The starting design is a 67-residue minibinder that sits along a strand of its target, a DUF2845 domain-containing protein from Rhodanobacteraceae.

Target sequence: MMWPRTLLSLILLVAAGNAAALRCDNRVLNPGDSDARTRALCGAPYWIDGYVDTEITGAGHALEMQRDVPIDIWYYNFGPRRLLVQLVFRAGVLVHENTLGYGVETIGDDCNPQMPYTGMSVGELVAHCGEPAARRVNNGYVGRRPAAGVEQWRALREEEWTYDFGAGHLPRRLRLRDGRIHAVDTLTR

Starting binder sequence: MTEEERKNAPEAIKIAIKKLREPGDDSIDFIIFKYEDPETGKLYQAKVDVIKEGDGKEYILFLTPLN

Predicted starting complex, target first:
Amino acid sequence: MMWPRTLLSLILLVAAGNAAALRCDNRVLNPGDSDARTRALCGAPYWIDGYVDTEITGAGHALEMQRDVPIDIWYYNFGPRRLLVQLVFRAGVLVHENTLGYGVETIGDDCNPQMPYTGMSVGELVAHCGEPAARRVNNGYVGRRPAAGVEQWRALREEEWTYDFGAGHLPRRLRLRDGRIHAVDTLTR
Amino acid sequence: MTEEERKNAPEAIKIAIKKLREPGDDSIDFIIFKYEDPETGKLYQAKVDVIKEGDGKEYILFLTPLN
């Protein structure tokens, strides 16, 4: 009695998902586009974040050189039926486009004490809750030494934001890292 | 290692480890942050080197006064 043998051919269909390209005025943004072109097409973002990455060569020697690379992060809201968009610029050149959750009708008008949660993007936080009542930026760096005399410093992006939700609610202190809520603390008045 | 570095190393290294425990690059060789001596209020730039040694990690603190 011979068992029938069937070869199951697995066809791995890799769907190259087209990330939805940002459309402003019927124009599509692409990596390599300038920040100036982006602002001309899309207008002002509702929120901007920024930091600097640093590379040092010849560290500790007479010919030590430092190169600073500005990183700018722009957030766009196109209303509640479109996704929020995050754009990342490196030295004024678009390098990443990401989508976040759905946008809002009006920045800051959709907030409650339960809105902030660990892992939430600052773009979503500002879209729903607006600017914090208080903001503190904690400077710092993490670094690598990939070769002798070479150091690569990455900004340790840490901030503390305080939101006041008005009467009947305790304030919240949010610890942000790398543009995301890392921890949520409820303050006593 | 200065006397201030020796005095402050336990607390500063504890802070450094907490900052490094989040998901991140295991190839980090040092961290730099603002450190305040809790007894004196004096501010420093703290640099903590991370040195892989055998089965674990060694942490070395350097302080540079900011004021």
């Amino acid at each position: 009695m011979m068992w029938p043998r069937t070869l199951l051919s697995l066809i791995l269909l890799v769907a190259a998902g087209n990330a939805a390209a940002l459309r402003c005025d019927n124009r599509v943004l692409n990596p390599g586009d300038s920040d100036a072109r982006t602002r001309a097409l899309c207008g002002a973002p509702y929120w901007i974040d920024g930091y600097v990455d640093t590379e040092i060569t010849g560290a500790g020697h007479a010919l030590e050189m430092q190169r600073d690379v500005p990183i700018d992060i722009w957030y766009y809201n196109f209303g509640p039926r479109r996704l929020l968009v995050q754009l990342v610029f490196r030295a004024g050149v678009l390098v990443h486009e990401n989508t976040l959750g759905y946008g809002v009708e009006t920045i800051g008008d959709d907030c409650n004490p339960q809105m902030p949660y660990t892992g939430m993007s600052v773009g979503e936080l500002v879209a729903h809750c607006g600017e914090p009542a208080a903001r503190r930026v904690n400077n710092g760096y993490v670094g690598r030494r990939p070769a002798a005399g070479v150091e690569q410093w990455r900004a340790l992006r840490e901030e503390e934001w305080t939101y006041d939700f008005g009467a009947g609610h305790l304030p919240r202190r949010l610890r942000l890292r790398d543009g995301r809520i890392h921890a949520v603390d409820t303050l006593t008045r | 290692m200065t006397e201030e570095e020796r005095k402050n190393a336990p607390e500063a290294i504890k802070i450094a480890i907490k900052k490094l425990r989040e998901p991140g690059d295991d190839s980090i060789d040092f961290i730099i942050f603002k450190y305040e001596d809790p007894e004196t209020g004096k501010l420093y730039q703290a640099k903590v080197d991370v040195i892989k040694e055998g089965d674990g990690k060694e942490y070395i603190l350097f302080l540079t006064p900011l004021n």

The binder's first strand pairs with the target through backbone hydrogen bonds, from Asp29 and Phe30 to target Gly143 and from Ile32 to target Tyr141. Binder Ile28 and Ile31 rest against target Val142, while Phe30 and Ile32 share target Trp153. On the binder's second strand, Lys47 and Asp49 lie near target Arg145. From its helix, Lys19 reaches target Glu158 and Arg177, and Glu22 meets target His182. All structures and binding outcomes here are computed, and none is measured.

Step 1 is Y35V, on the binder's first strand, where Tyr35 has no lasting contact with the target. Predicted binding stays about the same. Valine makes no contact either, so the aromatic ring seems to add little to the interface. The starting design remains the best design so far.

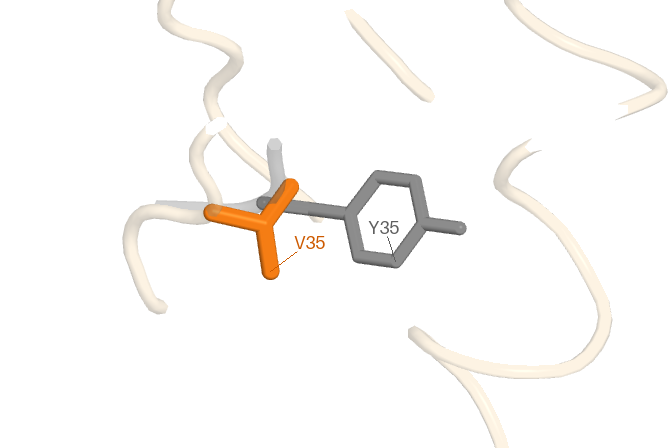
Y35V, with no target residue near enough to draw; close-ups show the old side chain in gray, the new one in orange and target residues in blue. The close-ups each come from a single predicted structure, whose polar contacts are dashed; some don't hold up in repeat predictions, and the text doesn't count them.

Step 2 makes the change E22T in the helix. Glu22 lies against target His182 and forms a hydrogen bond with it. The change is predicted to impair binding severely, and the binder can no longer be placed on the target with confidence. Threonine is probably too short to reach the histidine, and its branching close to the backbone suits a helix poorly. Glu22 stays.

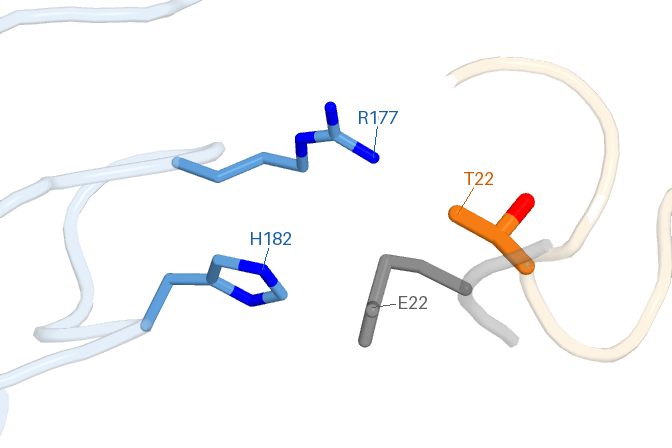
E22T laid onto the earlier design's pose, with target Arg177 and His182.

In step 3, I60P puts proline into the third strand, at a position with no persistent target contact. The computed effect is roughly neutral. Pro60 also stays clear of the target, but the binder shifts: Lys19 loses its links to target Glu158 and Arg177, Glu22 stops packing against His182, and binder Ala12 comes to rest on Glu158. These rearrangements yield no net advantage, and the change is dropped.

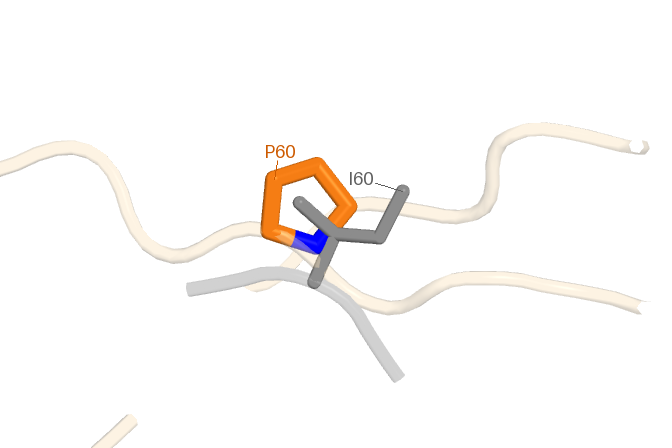
I60P, with no target residue close enough to be shown.

Step 4 tries K47R on the second strand. The positive charge of Lys47 sits close to another, that of target Arg145. This change is predicted to improve binding. Arg47 is still near Arg145, but it now forms a salt bridge with target Glu151. Arginine's longer reach and broad guanidinium group probably let it engage an acid that lysine misses, offsetting the nearby like charge. The K47R variant becomes the best design so far, and the next changes are made on it.

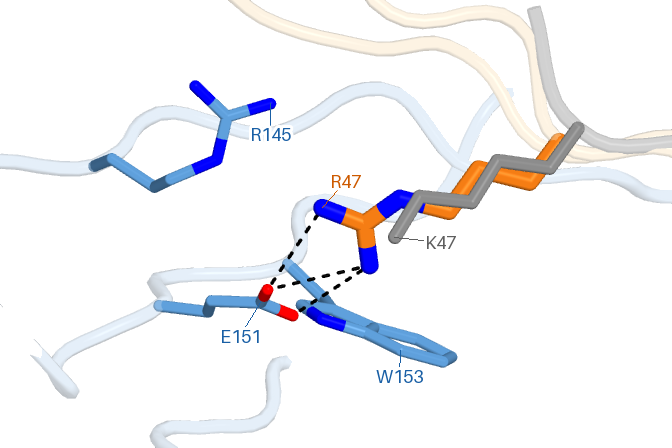
K47R beside target Arg145, Glu151 and Trp153.

Step 5 is F30E, in the pairing strand. Besides its backbone bond to target Gly143, Phe30 packs against that glycine and against Arg144, Arg145, Glu151 and Trp153. The change is computed to be strongly unfavorable, and no reliable bound arrangement emerges. Although the neighboring arginines might seem to invite an acid, glutamate removes a broad nonpolar surface and would bring negative charge near Glu151. Both effects could contribute, and Phe30 is kept.

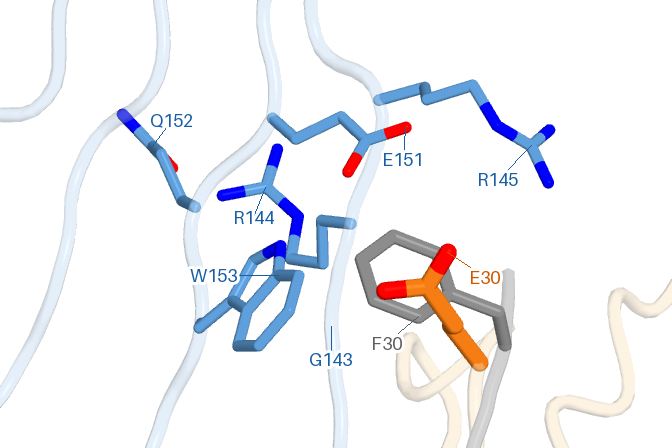
F30E overlaid on the earlier pose, among target Gly143, Arg144, Arg145, Glu151, Gln152 and Trp153.

Step 6 returns to the same phenylalanine, cradled between target Trp153 and the Gly143 to Arg145 stretch, with F30Y. The prediction is again a large impairment of binding, with the binder's position left uncertain. Tyrosine differs only by a hydroxyl, so an aromatic ring alone is not enough. The site may lack room for that group, or may bury it without a hydrogen-bonding partner. The change is discarded.

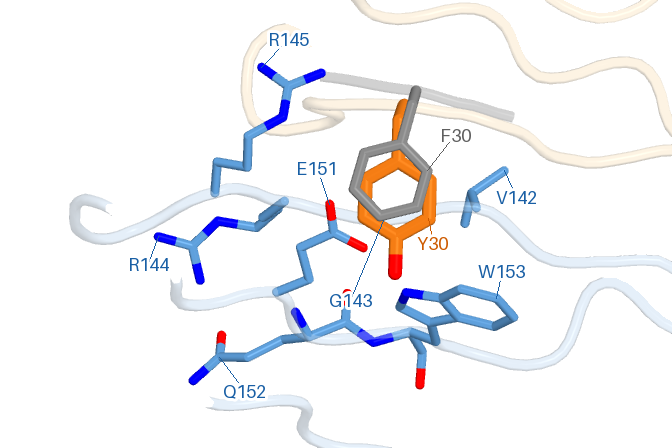
F30Y placed on the earlier pose, with target Val142, Gly143, Arg144, Arg145, Glu151, Gln152 and Trp153.

Step 7, D29E, lengthens an acidic side chain by one methylene. Binder Asp29 pairs with the backbone of target Gly143, lies against Arg144 and hydrogen bonds to the backbone of Arg145. Binding is predicted to be heavily impaired. The binder moves, Glu29 holds no lasting contact, and Ile32 no longer packs against target Tyr141. Since the charge is unchanged, geometry is the likely cause: the shorter aspartate appears to be the right length to meet the target backbone while the strands stay paired. Asp29 is retained.

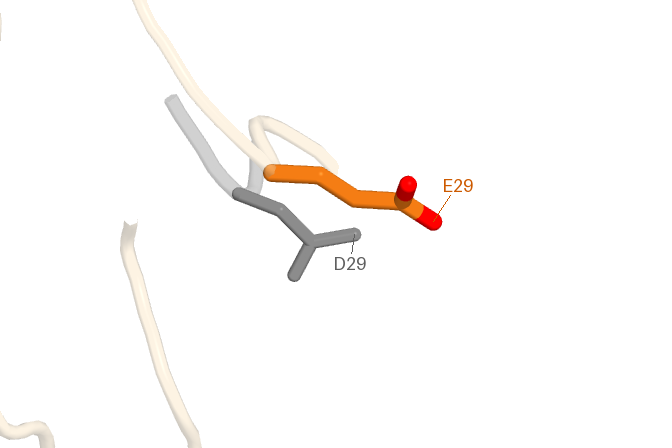
D29E with the old binder laid onto the new pose, where no target residue is near enough to draw.

In step 8 the change is I31M, at a first-strand residue that rests on target Val142. It is computed to be unfavorable. Met31 keeps that contact and extends to target Leu156, so touching more of the target does not by itself help. Isoleucine is branched at its beta carbon and favors a strand conformation, and the more flexible methionine may support the pairing less well. Ile31 stays.

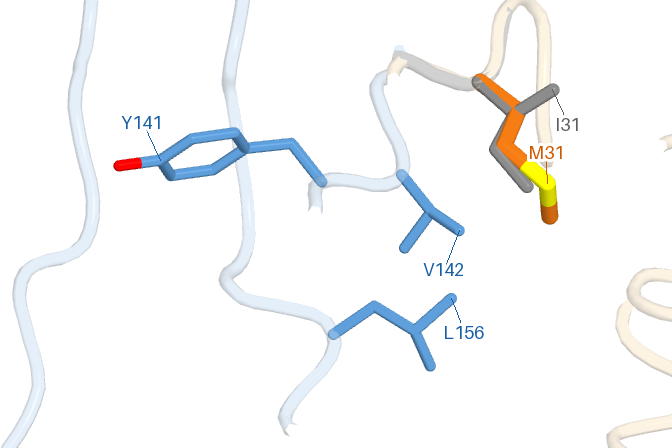
I31M near target Tyr141, Val142 and Leu156.

Step 9 tests F30V, replacing the ring that spans target Gly143, Arg144, Arg145, Glu151 and Trp153. The computed result is strongly unfavorable. Val30 preserves the backbone bond and still touches Gly143 and Trp153, but loses the arginines and the glutamate. The binder shifts, and the salt bridges from its Arg47 to Glu151 and its Asp49 to Arg145 both break. Together with the glutamate and tyrosine results, this suggests that the site needs a large, wholly nonpolar side chain, which may also hold the nearby charged pairs in place. Valine is not adopted.

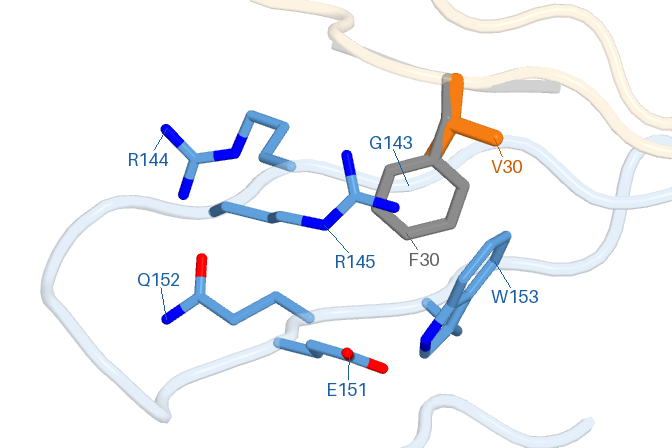
F30V with target Gly143, Arg144, Arg145, Glu151, Gln152 and Trp153.

Step 10 is I31T, another change to the isoleucine that lies on target Val142. It is predicted to impair binding greatly, and no dependable placement of the binder is found. Threonine keeps the beta branch but is smaller and offers a hydroxyl to a nonpolar neighbor. Read alongside methionine, this suggests that the position benefits from both branching and hydrophobicity, with hydrophobicity the greater need. The best design so far is unchanged.

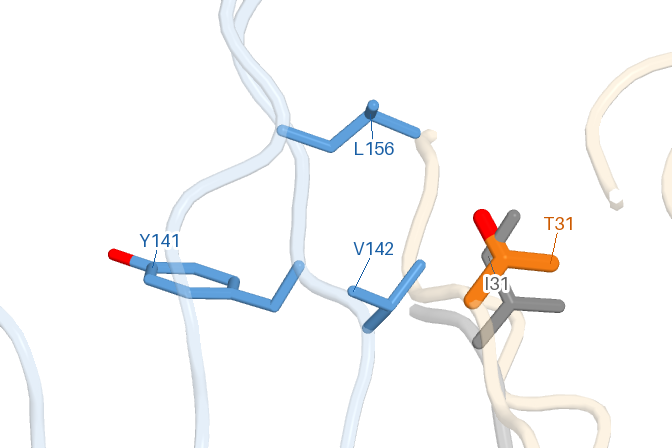
I31T set onto the earlier pose, beside target Tyr141, Val142 and Leu156.

Step 11 moves one residue along with I32N. Binder Ile32 bonds to the backbone of target Tyr141 and packs against both Tyr141 and Trp153. This proves highly unfavorable in the computation. Asn32 keeps the backbone bond but loses its packing against both aromatic residues. The binder also shifts, and Glu22 gives up a contact with target Arg177 that it makes in the best design so far. Strand pairing apparently needs the support of a hydrophobic side chain here, and Ile32 is kept.

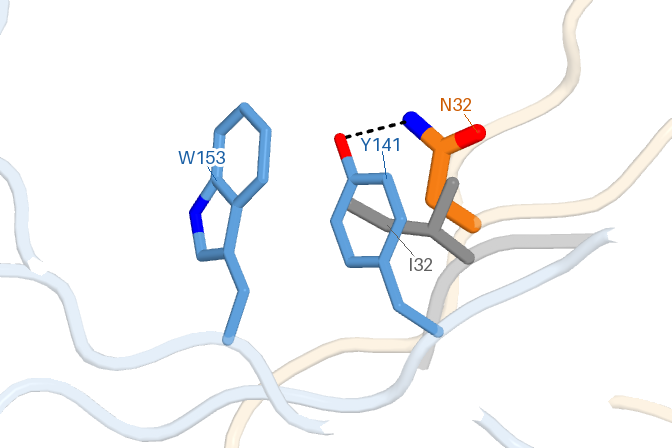
I32N next to target Tyr141 and Trp153.

Step 12 takes up the helix with K19Y. Lys19 forms a salt bridge with target Glu158 and a backbone hydrogen bond to Arg177. Predicted binding hardly changes. Tyr19 instead lies against target Leu156 and Glu158, while binder Arg21 gains a salt bridge with target Asp178 and packs against Arg177 despite their like charges. The packing of Glu22 on Arg177 and of Ile31 on Val142 is lost. Gains and losses may cancel, which suggests that the lysine's salt bridge is replaceable. The change is not carried forward.

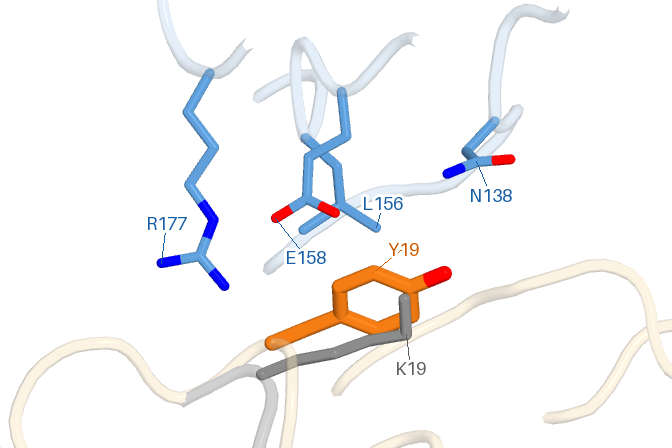
K19Y with target Asn138, Leu156, Glu158 and Arg177.

Step 13 introduces E58I on the third strand, where Glu58 has no sustained contact with the target. The change is computed to be favorable. Ile58 has no such contact either, so the interface does not explain the gain. One possibility is that a hydrophobic, strand-favoring residue steadies the binder's own fold. The variant carrying both K47R and E58I is now the best design so far.

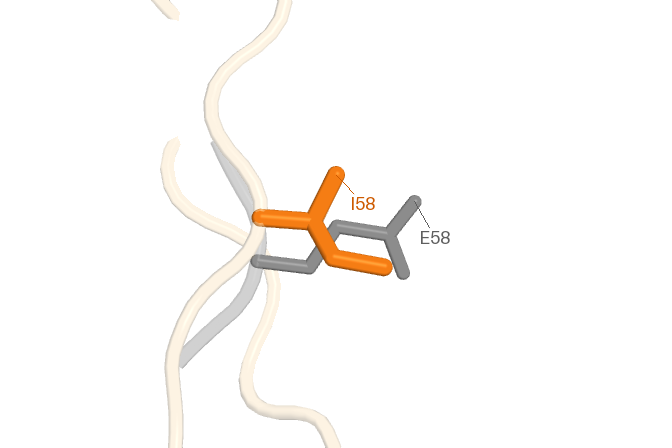
E58I, with no target residue within drawing range.

Step 14 is E22Q. In the current design, Glu22 packs against target Arg177 and His182, making a salt bridge with the first and a hydrogen bond with the second. The change is predicted to leave binding about level. Gln22 gives up the salt bridge and the packing on His182, yet keeps the hydrogen bond and still lies against Arg177. Given the large predicted loss with threonine, length and hydrogen bonding seem to matter more here than charge. With nothing gained, Glu22 remains.

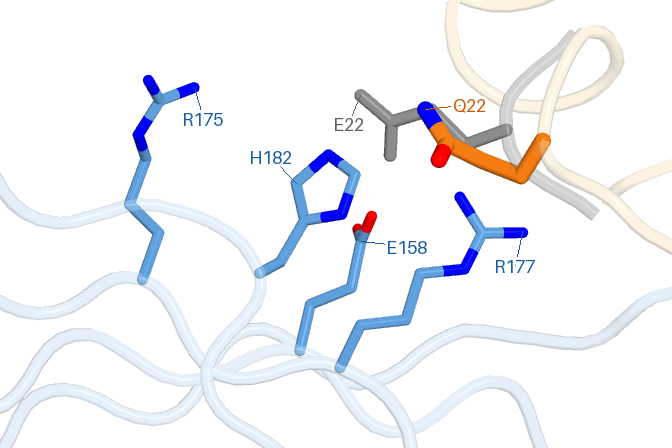
E22Q among target Glu158, Arg175, Arg177 and His182.

Step 15 makes the change K34P on the first strand, where Lys34 only grazes target Asn138. No appreciable effect on binding is computed. Pro34 settles against Asn138. Proline cannot donate a backbone hydrogen bond, but this position lies beyond the stretch that pairs with the target, which may be why it is tolerated. The change is set aside.

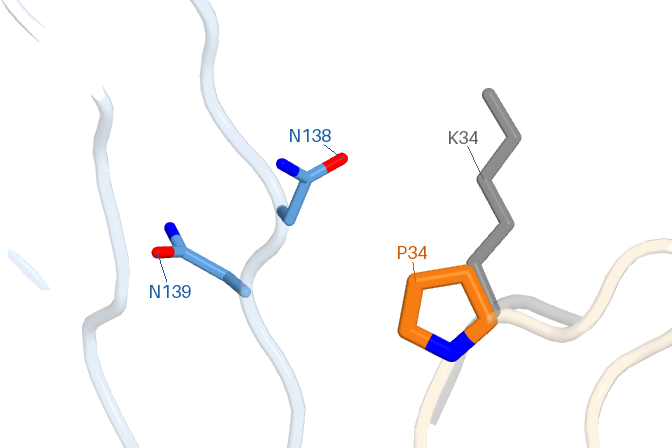
K34P near target Asn138 and Asn139.

Step 16, I58T, revisits the third-strand isoleucine, which does not regularly touch the target. The change is predicted to impair binding sharply, leaving no trustworthy model of the complex. Target contacts again offer no explanation. Threonine also favors strands, so that tendency alone cannot account for isoleucine's advantage. Nor is polarity the whole answer, since the design with glutamate here docked. Some more specific packing within the binder may be involved, and Ile58 is kept.

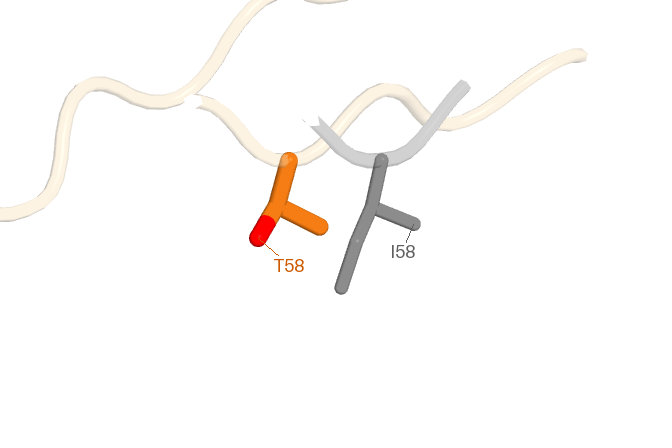
I58T superposed on the earlier pose, with no target residue close enough to draw.

Step 17 repeats I31M, now with Ile58 present and Ile31 still resting on target Val142. Once more the change is computed to be unfavorable. This time Met31 touches Val142 without reaching Leu156. The same result in two backgrounds supports the inference that a compact, branched side chain suits this strand position, and Ile31 is retained.

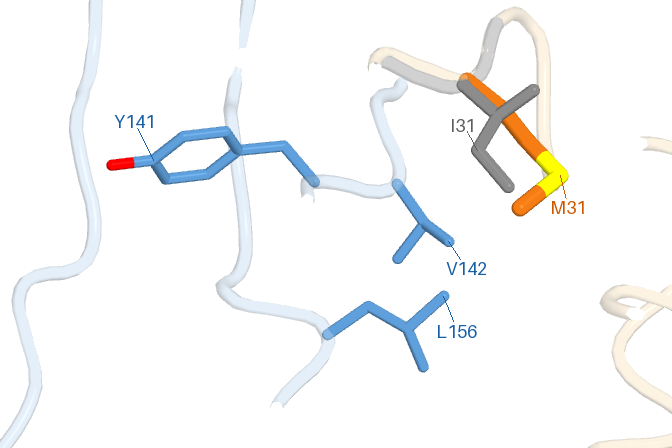
I31M in the Ile58 background, with target Tyr141, Val142 and Leu156.

The best design overall carries K47R and E58I. It is predicted to bind far better than the starting design, and its interface is modelled with confidence.

Final binder sequence: MTEEERKNAPEAIKIAIKKLREPGDDSIDFIIFKYEDPETGKLYQARVDVIKEGDGKIYILFLTPLN

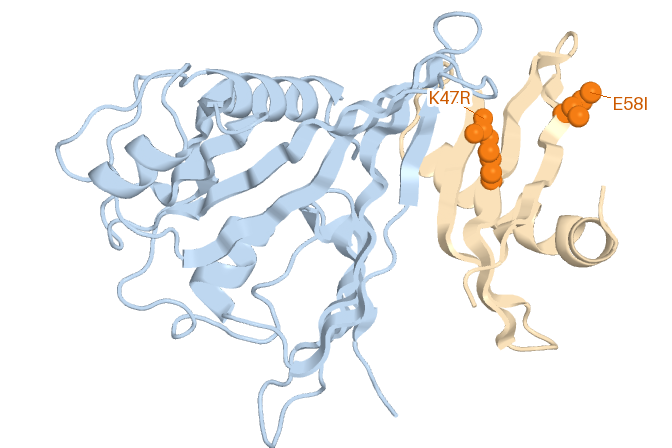
The whole final complex, with the target in pale blue, the binder in pale orange and the side chains that differ from the start as orange spheres.

For this target, the predictions favor a binder strand paired with the backbone of Tyr141 and Gly143 and supported by closely fitted side chains. Binder positions 29 to 32 carry that interface: a short aspartate at 29 to meet the backbone of target Arg145, phenylalanine at 30 between the arginines and Trp153, a branched hydrophobic residue at 31 on Val142, and another hydrophobic residue at 32 against Tyr141 and Trp153. Around this core, they favor arginine at 47 to reach target Glu151, alongside the Asp49 salt bridge to Arg145, and a long hydrogen-bonding side chain, glutamate or glutamine, at 22 for His182. Isoleucine is preferred at 58, although it makes no lasting target contact. Positions 19, 34, 35 and 60 tolerate the replacements tried, without predicted gain. The changes to avoid are lengthening residue 29, shrinking residue 30 or adding a polar group to it, placing polar side chains at 31 or 32, and using methionine at 31 or threonine at 22 or 58.